Nanobody variants against 14-3-3 protein zeta

The target is 14-3-3 protein zeta from Neoptera: MSVDKEELVQRAKLAEQAERYDDMAAAMKAVTETGVELSNEERNLLSVAYKNVVGARRSSWRVISSIEQKTEGSERKQQMAKEYREKVEKELREICYDVLGLLDKYLIPKASNAESKVFYLKMKGDYYRYLAEVATGETRNAVVDDSQKAYQDAFEISKSKMQPTHPIRLGLALNFSVFYYEILNSPDKACQLAKQAFDDAIAELDTLNEDSYKDSTLIMQLLRDNLTLWTSDTQGDADEAQEGGDN

The starting nanobody, numbered sequentially along its chain, is: EVQLVESGGGLVQPGGSLTLSCAASGFTVSNSAVAWYRQAPGKKRELVAGILFDDITKYMDSVKGRFTISRDNAKNSVYLQMNSLRAEDTAVYYCATHVLGISQKPKDAIELWGQGTLVTVSS

All structures and binding effects described here are computed, and none is measured.

The first mutant changes the nanobody's Leu52 to Thr in CDR2 and Gln104 to Ser in CDR3. It is far inferior by the score to the starting design, which serves as the baseline. Leu52 rests on target Leu205 and Thr217, while Gln104 makes a backbone hydrogen bond to target Gln242. The mutant cannot be placed reliably on the target. Lost hydrophobic contact at position 52 is a plausible cause, but the swaps are not separated.

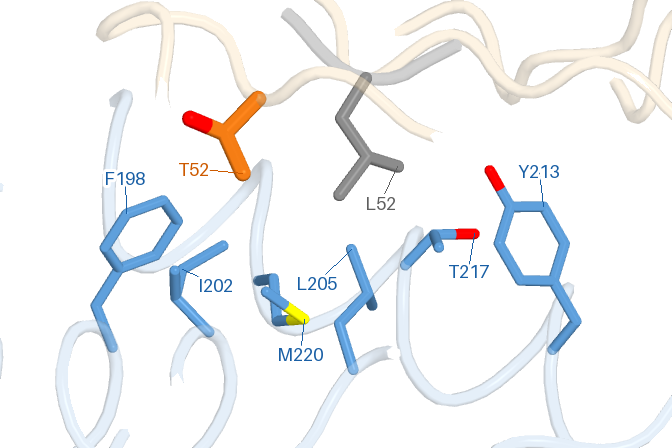
Leu52 to Thr near target Leu205, Tyr213 and Thr217, with the old side chain gray, the new one orange and target residues blue. These views use one predicted model apiece and draw its polar contacts as dashes; the text follows the consensus of the predictions, so the two can differ.

Swapping His98 to Asp in CDR3 brings a large predicted loss. The histidine lies against target Lys214 and Leu218, and no dependable bound structure emerges without it. A carboxylate might seem suited to a neighboring lysine, but it probably covers the leucine poorly and is costly to remove from water.

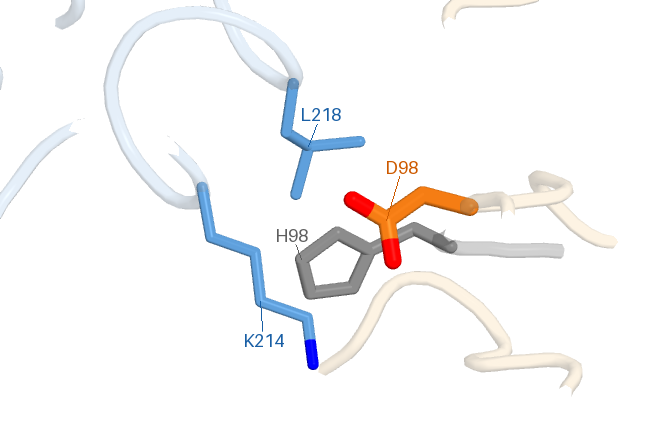
His98 to Asp beside target Lys214 and Leu218.

Asn31 to Ile in CDR1, with Gly50 to Asn and Lys58 to Arg in CDR2, is predicted to weaken binding greatly. In the baseline, Asn31 makes a backbone hydrogen bond to target Gln221, and Gly50 grazes target Tyr213. Lys58 also meets that tyrosine and hydrogen bonds to the target backbone at Leu205 and Leu208. Larger residues could crowd this area, though the mutant's placement is too uncertain to tell.

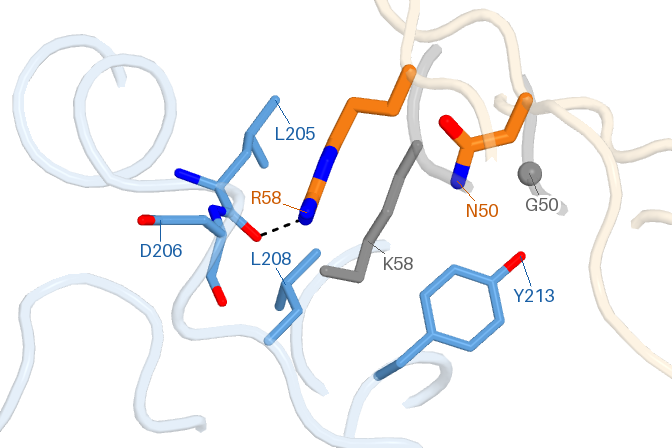
Lys58 to Arg and Gly50 to Asn near target Leu205, Asp206, Leu208 and Tyr213.

A mutant combining Val34 to Leu in CDR1 with Phe53 to Tyr and Asp54 to Trp in CDR2 underperforms in silico. Val34 only brushes target Tyr213, but Phe53 nestles among target Phe198, Met220, Gln221 and Arg224, and Asp54 forms a salt bridge with that arginine. The new contacts are unresolved. Tryptophan cannot keep the charge pair, which may explain part of the loss.

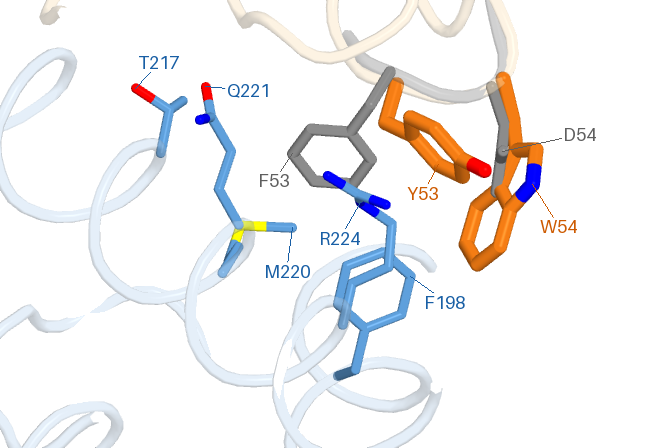
Phe53 to Tyr and Asp54 to Trp with target Phe198, Met220, Gln221 and Arg224.

Lys107 to Glu in CDR3 gives a predicted gain. The lysine has no consistent partner, whereas the glutamate reaches target Lys51. Reversing the charge likely lets this part of the loop approach a positive side chain that would otherwise repel it. Glu107 joins the baseline.

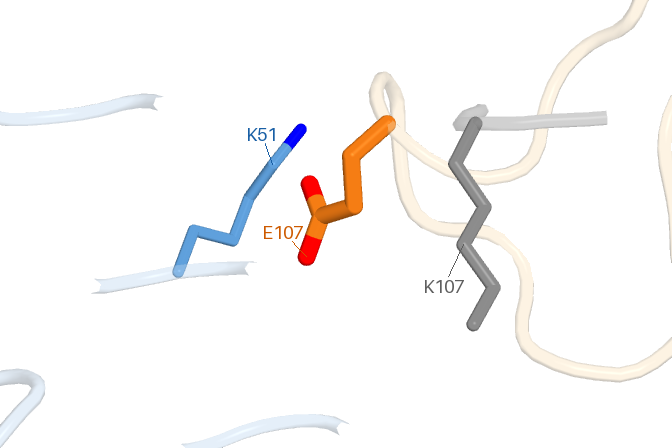
Lys107 to Glu beside target Lys51.

With Ala35 to Val in CDR1, the nanobody is expected to be a much weaker binder than the new baseline. Ala35 makes only light contact with target Tyr213, and the valine mutant yields no trustworthy complex. There may be too little room for a branched side chain.

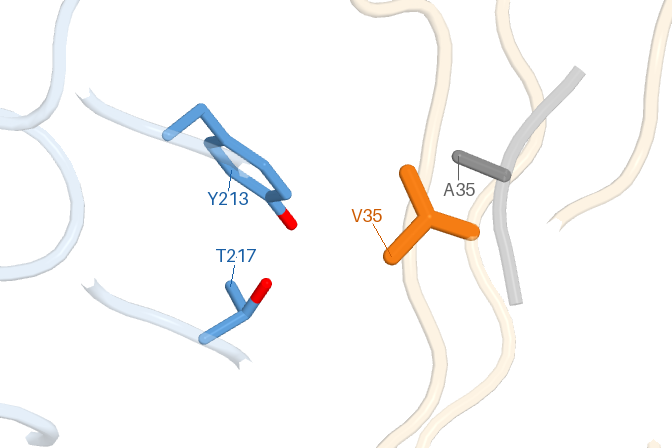
Ala35 to Val near target Tyr213 and Thr217.

Gly50 to Pro and Leu52 to Tyr, together with Ile110 to Val in CDR3, underperform by a wide margin in silico. Gly50 and Leu52 face the target patch of Leu205, Tyr213 and Thr217, while Ile110 has no lasting target contact. Proline could distort the strand and tyrosine could overfill the patch, but without a reliable bound model both ideas remain conjecture.

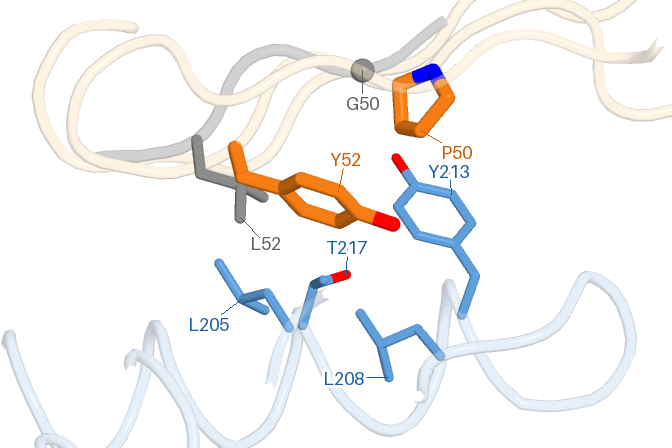
Leu52 to Tyr and Gly50 to Pro near target Leu205, Leu208, Tyr213 and Thr217.

Changing Pro106 to Trp in CDR3 is predicted to weaken binding sharply. Proline sits against target Leu222 and restricts the shape of its own loop. The tryptophan mutant has no well-defined binding position, perhaps because it gives up that restraint and adds a ring too large for the site.

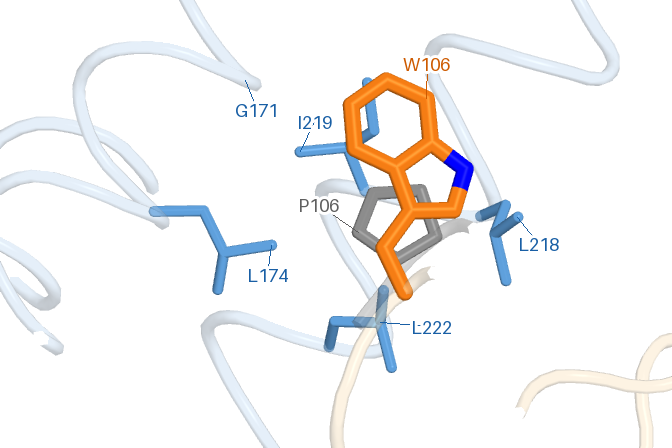
Pro106 to Trp among target Leu174, Leu218, Ile219 and Leu222.

The next mutant carries Leu52 to Phe, His98 to Met and, also in CDR3, Lys105 to Ile, and is far inferior by the score. Removing Lys105 should ease repulsion from target Arg62. However, the other swaps replace side chains resting on target Leu205, Thr217, Lys214 and Leu218, which may outweigh any relief. How this mutant would dock is unclear.

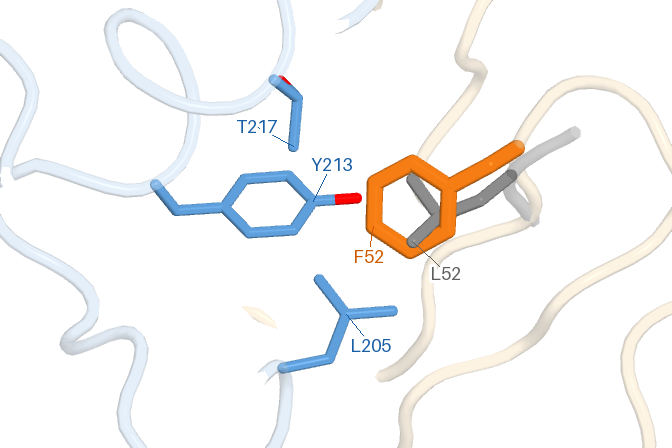
Leu52 to Phe with target Leu205, Tyr213 and Thr217.

Gly50 to Arg alone produces a predicted loss. Where glycine hardly reaches target Tyr213, arginine leans on it, hydrogen bonds to it and forms a salt bridge with target Glu210. But the nanobody shifts. Its Asn31 gains contact with target Arg224 and Asp225, and its Phe53 with Thr217, while framework Tyr37 leaves target Lys214 and framework Leu47 loses a backbone hydrogen bond to Glu210. Making room for arginine seems to cost more than the new contacts return.

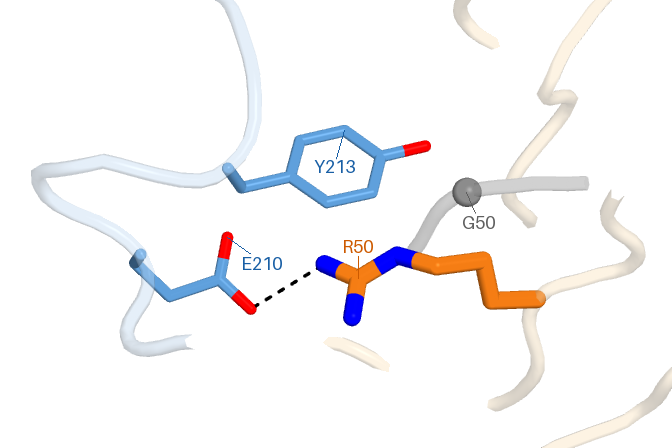
Gly50 to Arg beside target Glu210 and Tyr213.

Pairing Ala33 to Pro in CDR1 with Gln104 to Arg brings a large predicted gain. Ala33 only skims target Thr217 and Gln221, whereas proline settles against both and may also stiffen its loop. Arg104 keeps the glutamine's glancing contact with target Leu222 and Asp225 and extends it to Asn226 and Leu229, placing a positive charge near the aspartate. Either swap could be responsible, and both enter the baseline alongside Glu107.

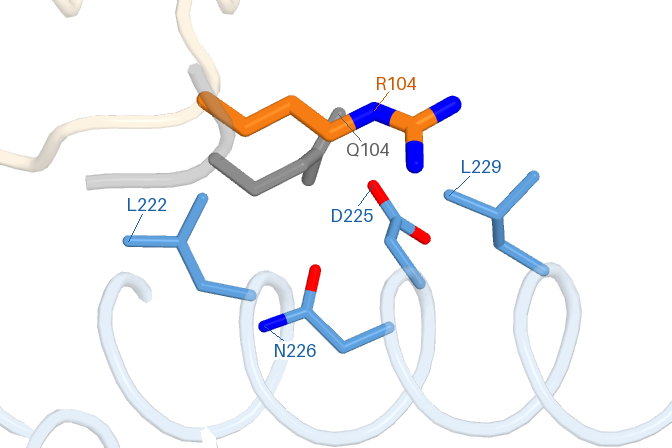
Gln104 to Arg near target Leu222, Asp225, Asn226 and Leu229.

Against this baseline, Gly50 to Leu with His98 to Tyr is expected to make a far weaker binder. Leu50 presses on target Tyr213, and Tyr98 retains the histidine's partners, target Lys214 and Leu218. Elsewhere, Pro33 loses target Gln221 as Asn31 gains a backbone hydrogen bond to it, Tyr37 loses target Lys214, and Lys58 trades its hydrogen bond to target Leu205 for simple contact. The added bulk appears to disturb the surrounding fit.

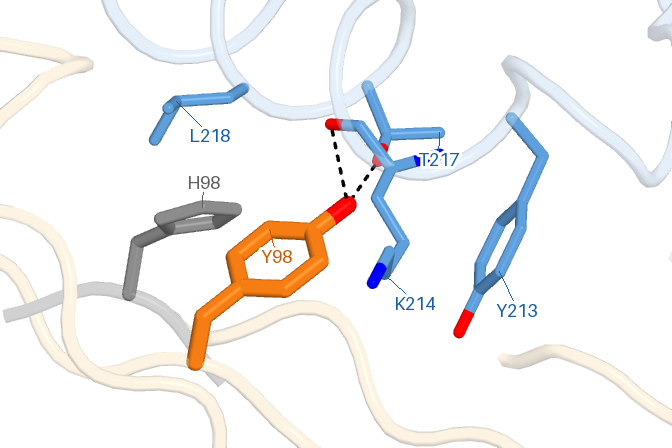
His98 to Tyr with target Tyr213, Lys214, Thr217 and Leu218.

Ala109 to Phe in CDR3 underperforms heavily in silico. Alanine touches target Leu218, and the ring reaches Leu222 as well. Meanwhile Ala35 parts from target Tyr213 and His98 from target Lys214, suggesting that the larger side chain props the surfaces apart.

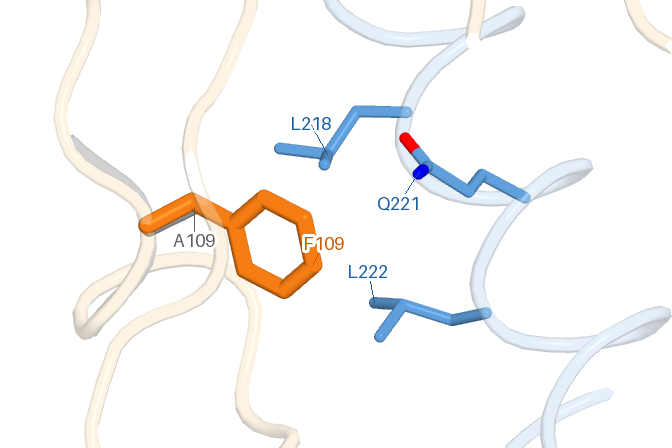
Ala109 to Phe near target Leu218, Gln221 and Leu222.

Ser32 to Ile in CDR1, with Ile102 to Ala and Lys105 to Thr in CDR3, is predicted to strengthen binding. Ile32 turns a faint contact with target Gln221 into a closer one. Thr105 removes a positive charge near target Arg58 and Arg62 and meets target Asp246. Position 102 has no regular partner before or after. Leu100 also gains target Asp225, while Ala35 loses target Tyr213. Closer packing and less repulsion may both contribute, and all three swaps pass into the baseline.

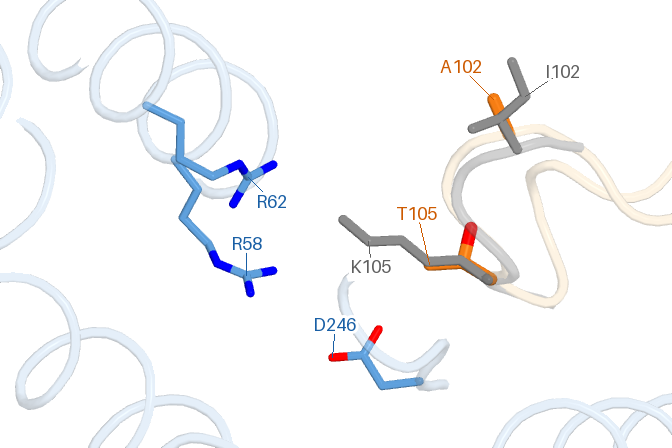
Lys105 to Thr and Ile102 to Ala with target Arg58, Arg62 and Asp246.

Leu52 to Phe, this time on its own, is far inferior by the score. The ring keeps the leucine's contacts with target Leu205 and Thr217 and adds Leu208 and Tyr213, and the nanobody's Ala35 regains that tyrosine. These contacts do not explain the loss, although the flat ring may match the surface less well than leucine does.

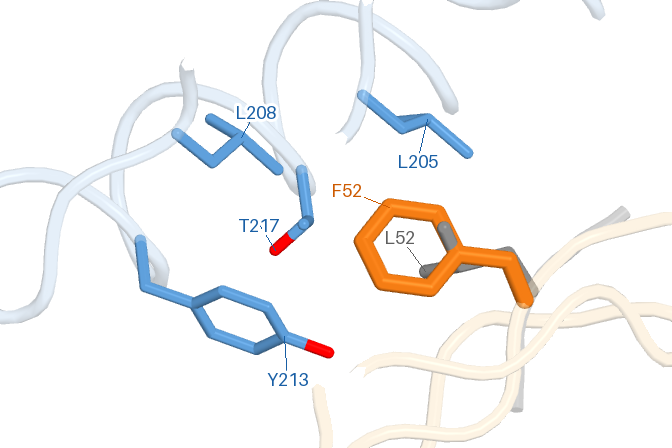
Leu52 to Phe among target Leu205, Leu208, Tyr213 and Thr217.

Swapping Ala109 to Leu gives a large predicted loss. Alanine's methyl group fits against target Leu218, while the leucine mutant finds no convincing bound arrangement. Taken with the phenylalanine result, this suggests a size limit that extra hydrophobicity cannot offset.

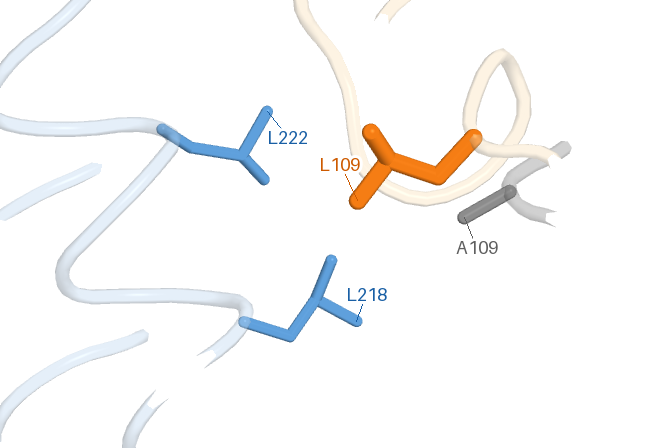
Ala109 to Leu beside target Leu218 and Leu222.

The best design overall carries Ser32 to Ile, Ala33 to Pro, Ile102 to Ala, Gln104 to Arg, Lys105 to Thr and Lys107 to Glu. It far outperforms the start in silico, and its interface is modelled with confidence.

Its sequence is: EVQLVESGGGLVQPGGSLTLSCAASGFTVSNIPVAWYRQAPGKKRELVAGILFDDITKYMDSVKGRFTISRDNAKNSVYLQMNSLRAEDTAVYYCATHVLGASRTPEDAIELWGQGTLVTVSS

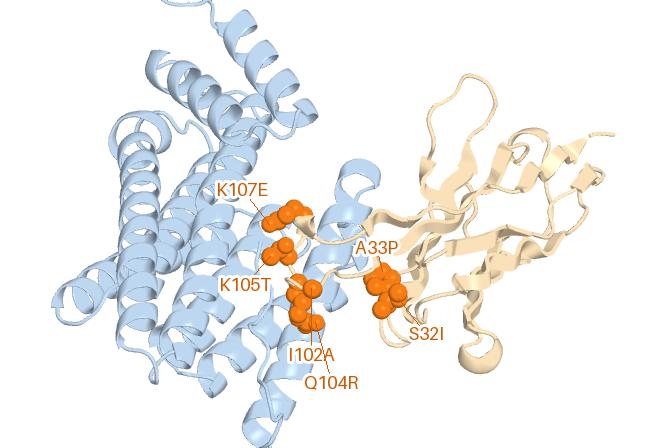
The whole final complex, with the target pale blue, the nanobody pale orange and side chains that differ from the start as orange spheres.

The predictions favor a binder that fits closely over the largely helical target surface from Phe198 to Asn226. In CDR2, that means Leu52 on target Leu205 and Thr217, aromatic Phe53 against Phe198 and Met220, aliphatic Ile56 on Ile202, and Lys58 donating hydrogen bonds to the target backbone. Framework Tyr37 and Leu47 cover target Lys214 and Tyr213, while His98, Leu100, Pro106 and Ala109 of CDR3 line target Leu218 and Leu222. Nonpolar Ile32 and Pro33 appear to suit the area around target Gln221, though neither is tested alone.

Around this core, the predictions favor complementary charges. In the final model, the binder's Asp54, Arg104, Glu107 and Glu111 form salt bridges with target Arg224, Asp225, Lys51 and Lys214, respectively, and only Glu107 is isolated as a gain. A neutral residue at binder position 105 seems preferable to lysine near target Arg58 and Arg62.

The predictions disfavor extra bulk at the binder's Ala35, Gly50, Pro106 and Ala109, an aromatic ring in place of Leu52, and aspartate in place of His98. On this target, a larger side chain can add contacts and still bring a predicted loss, so small residues at the center of the interface are worth keeping.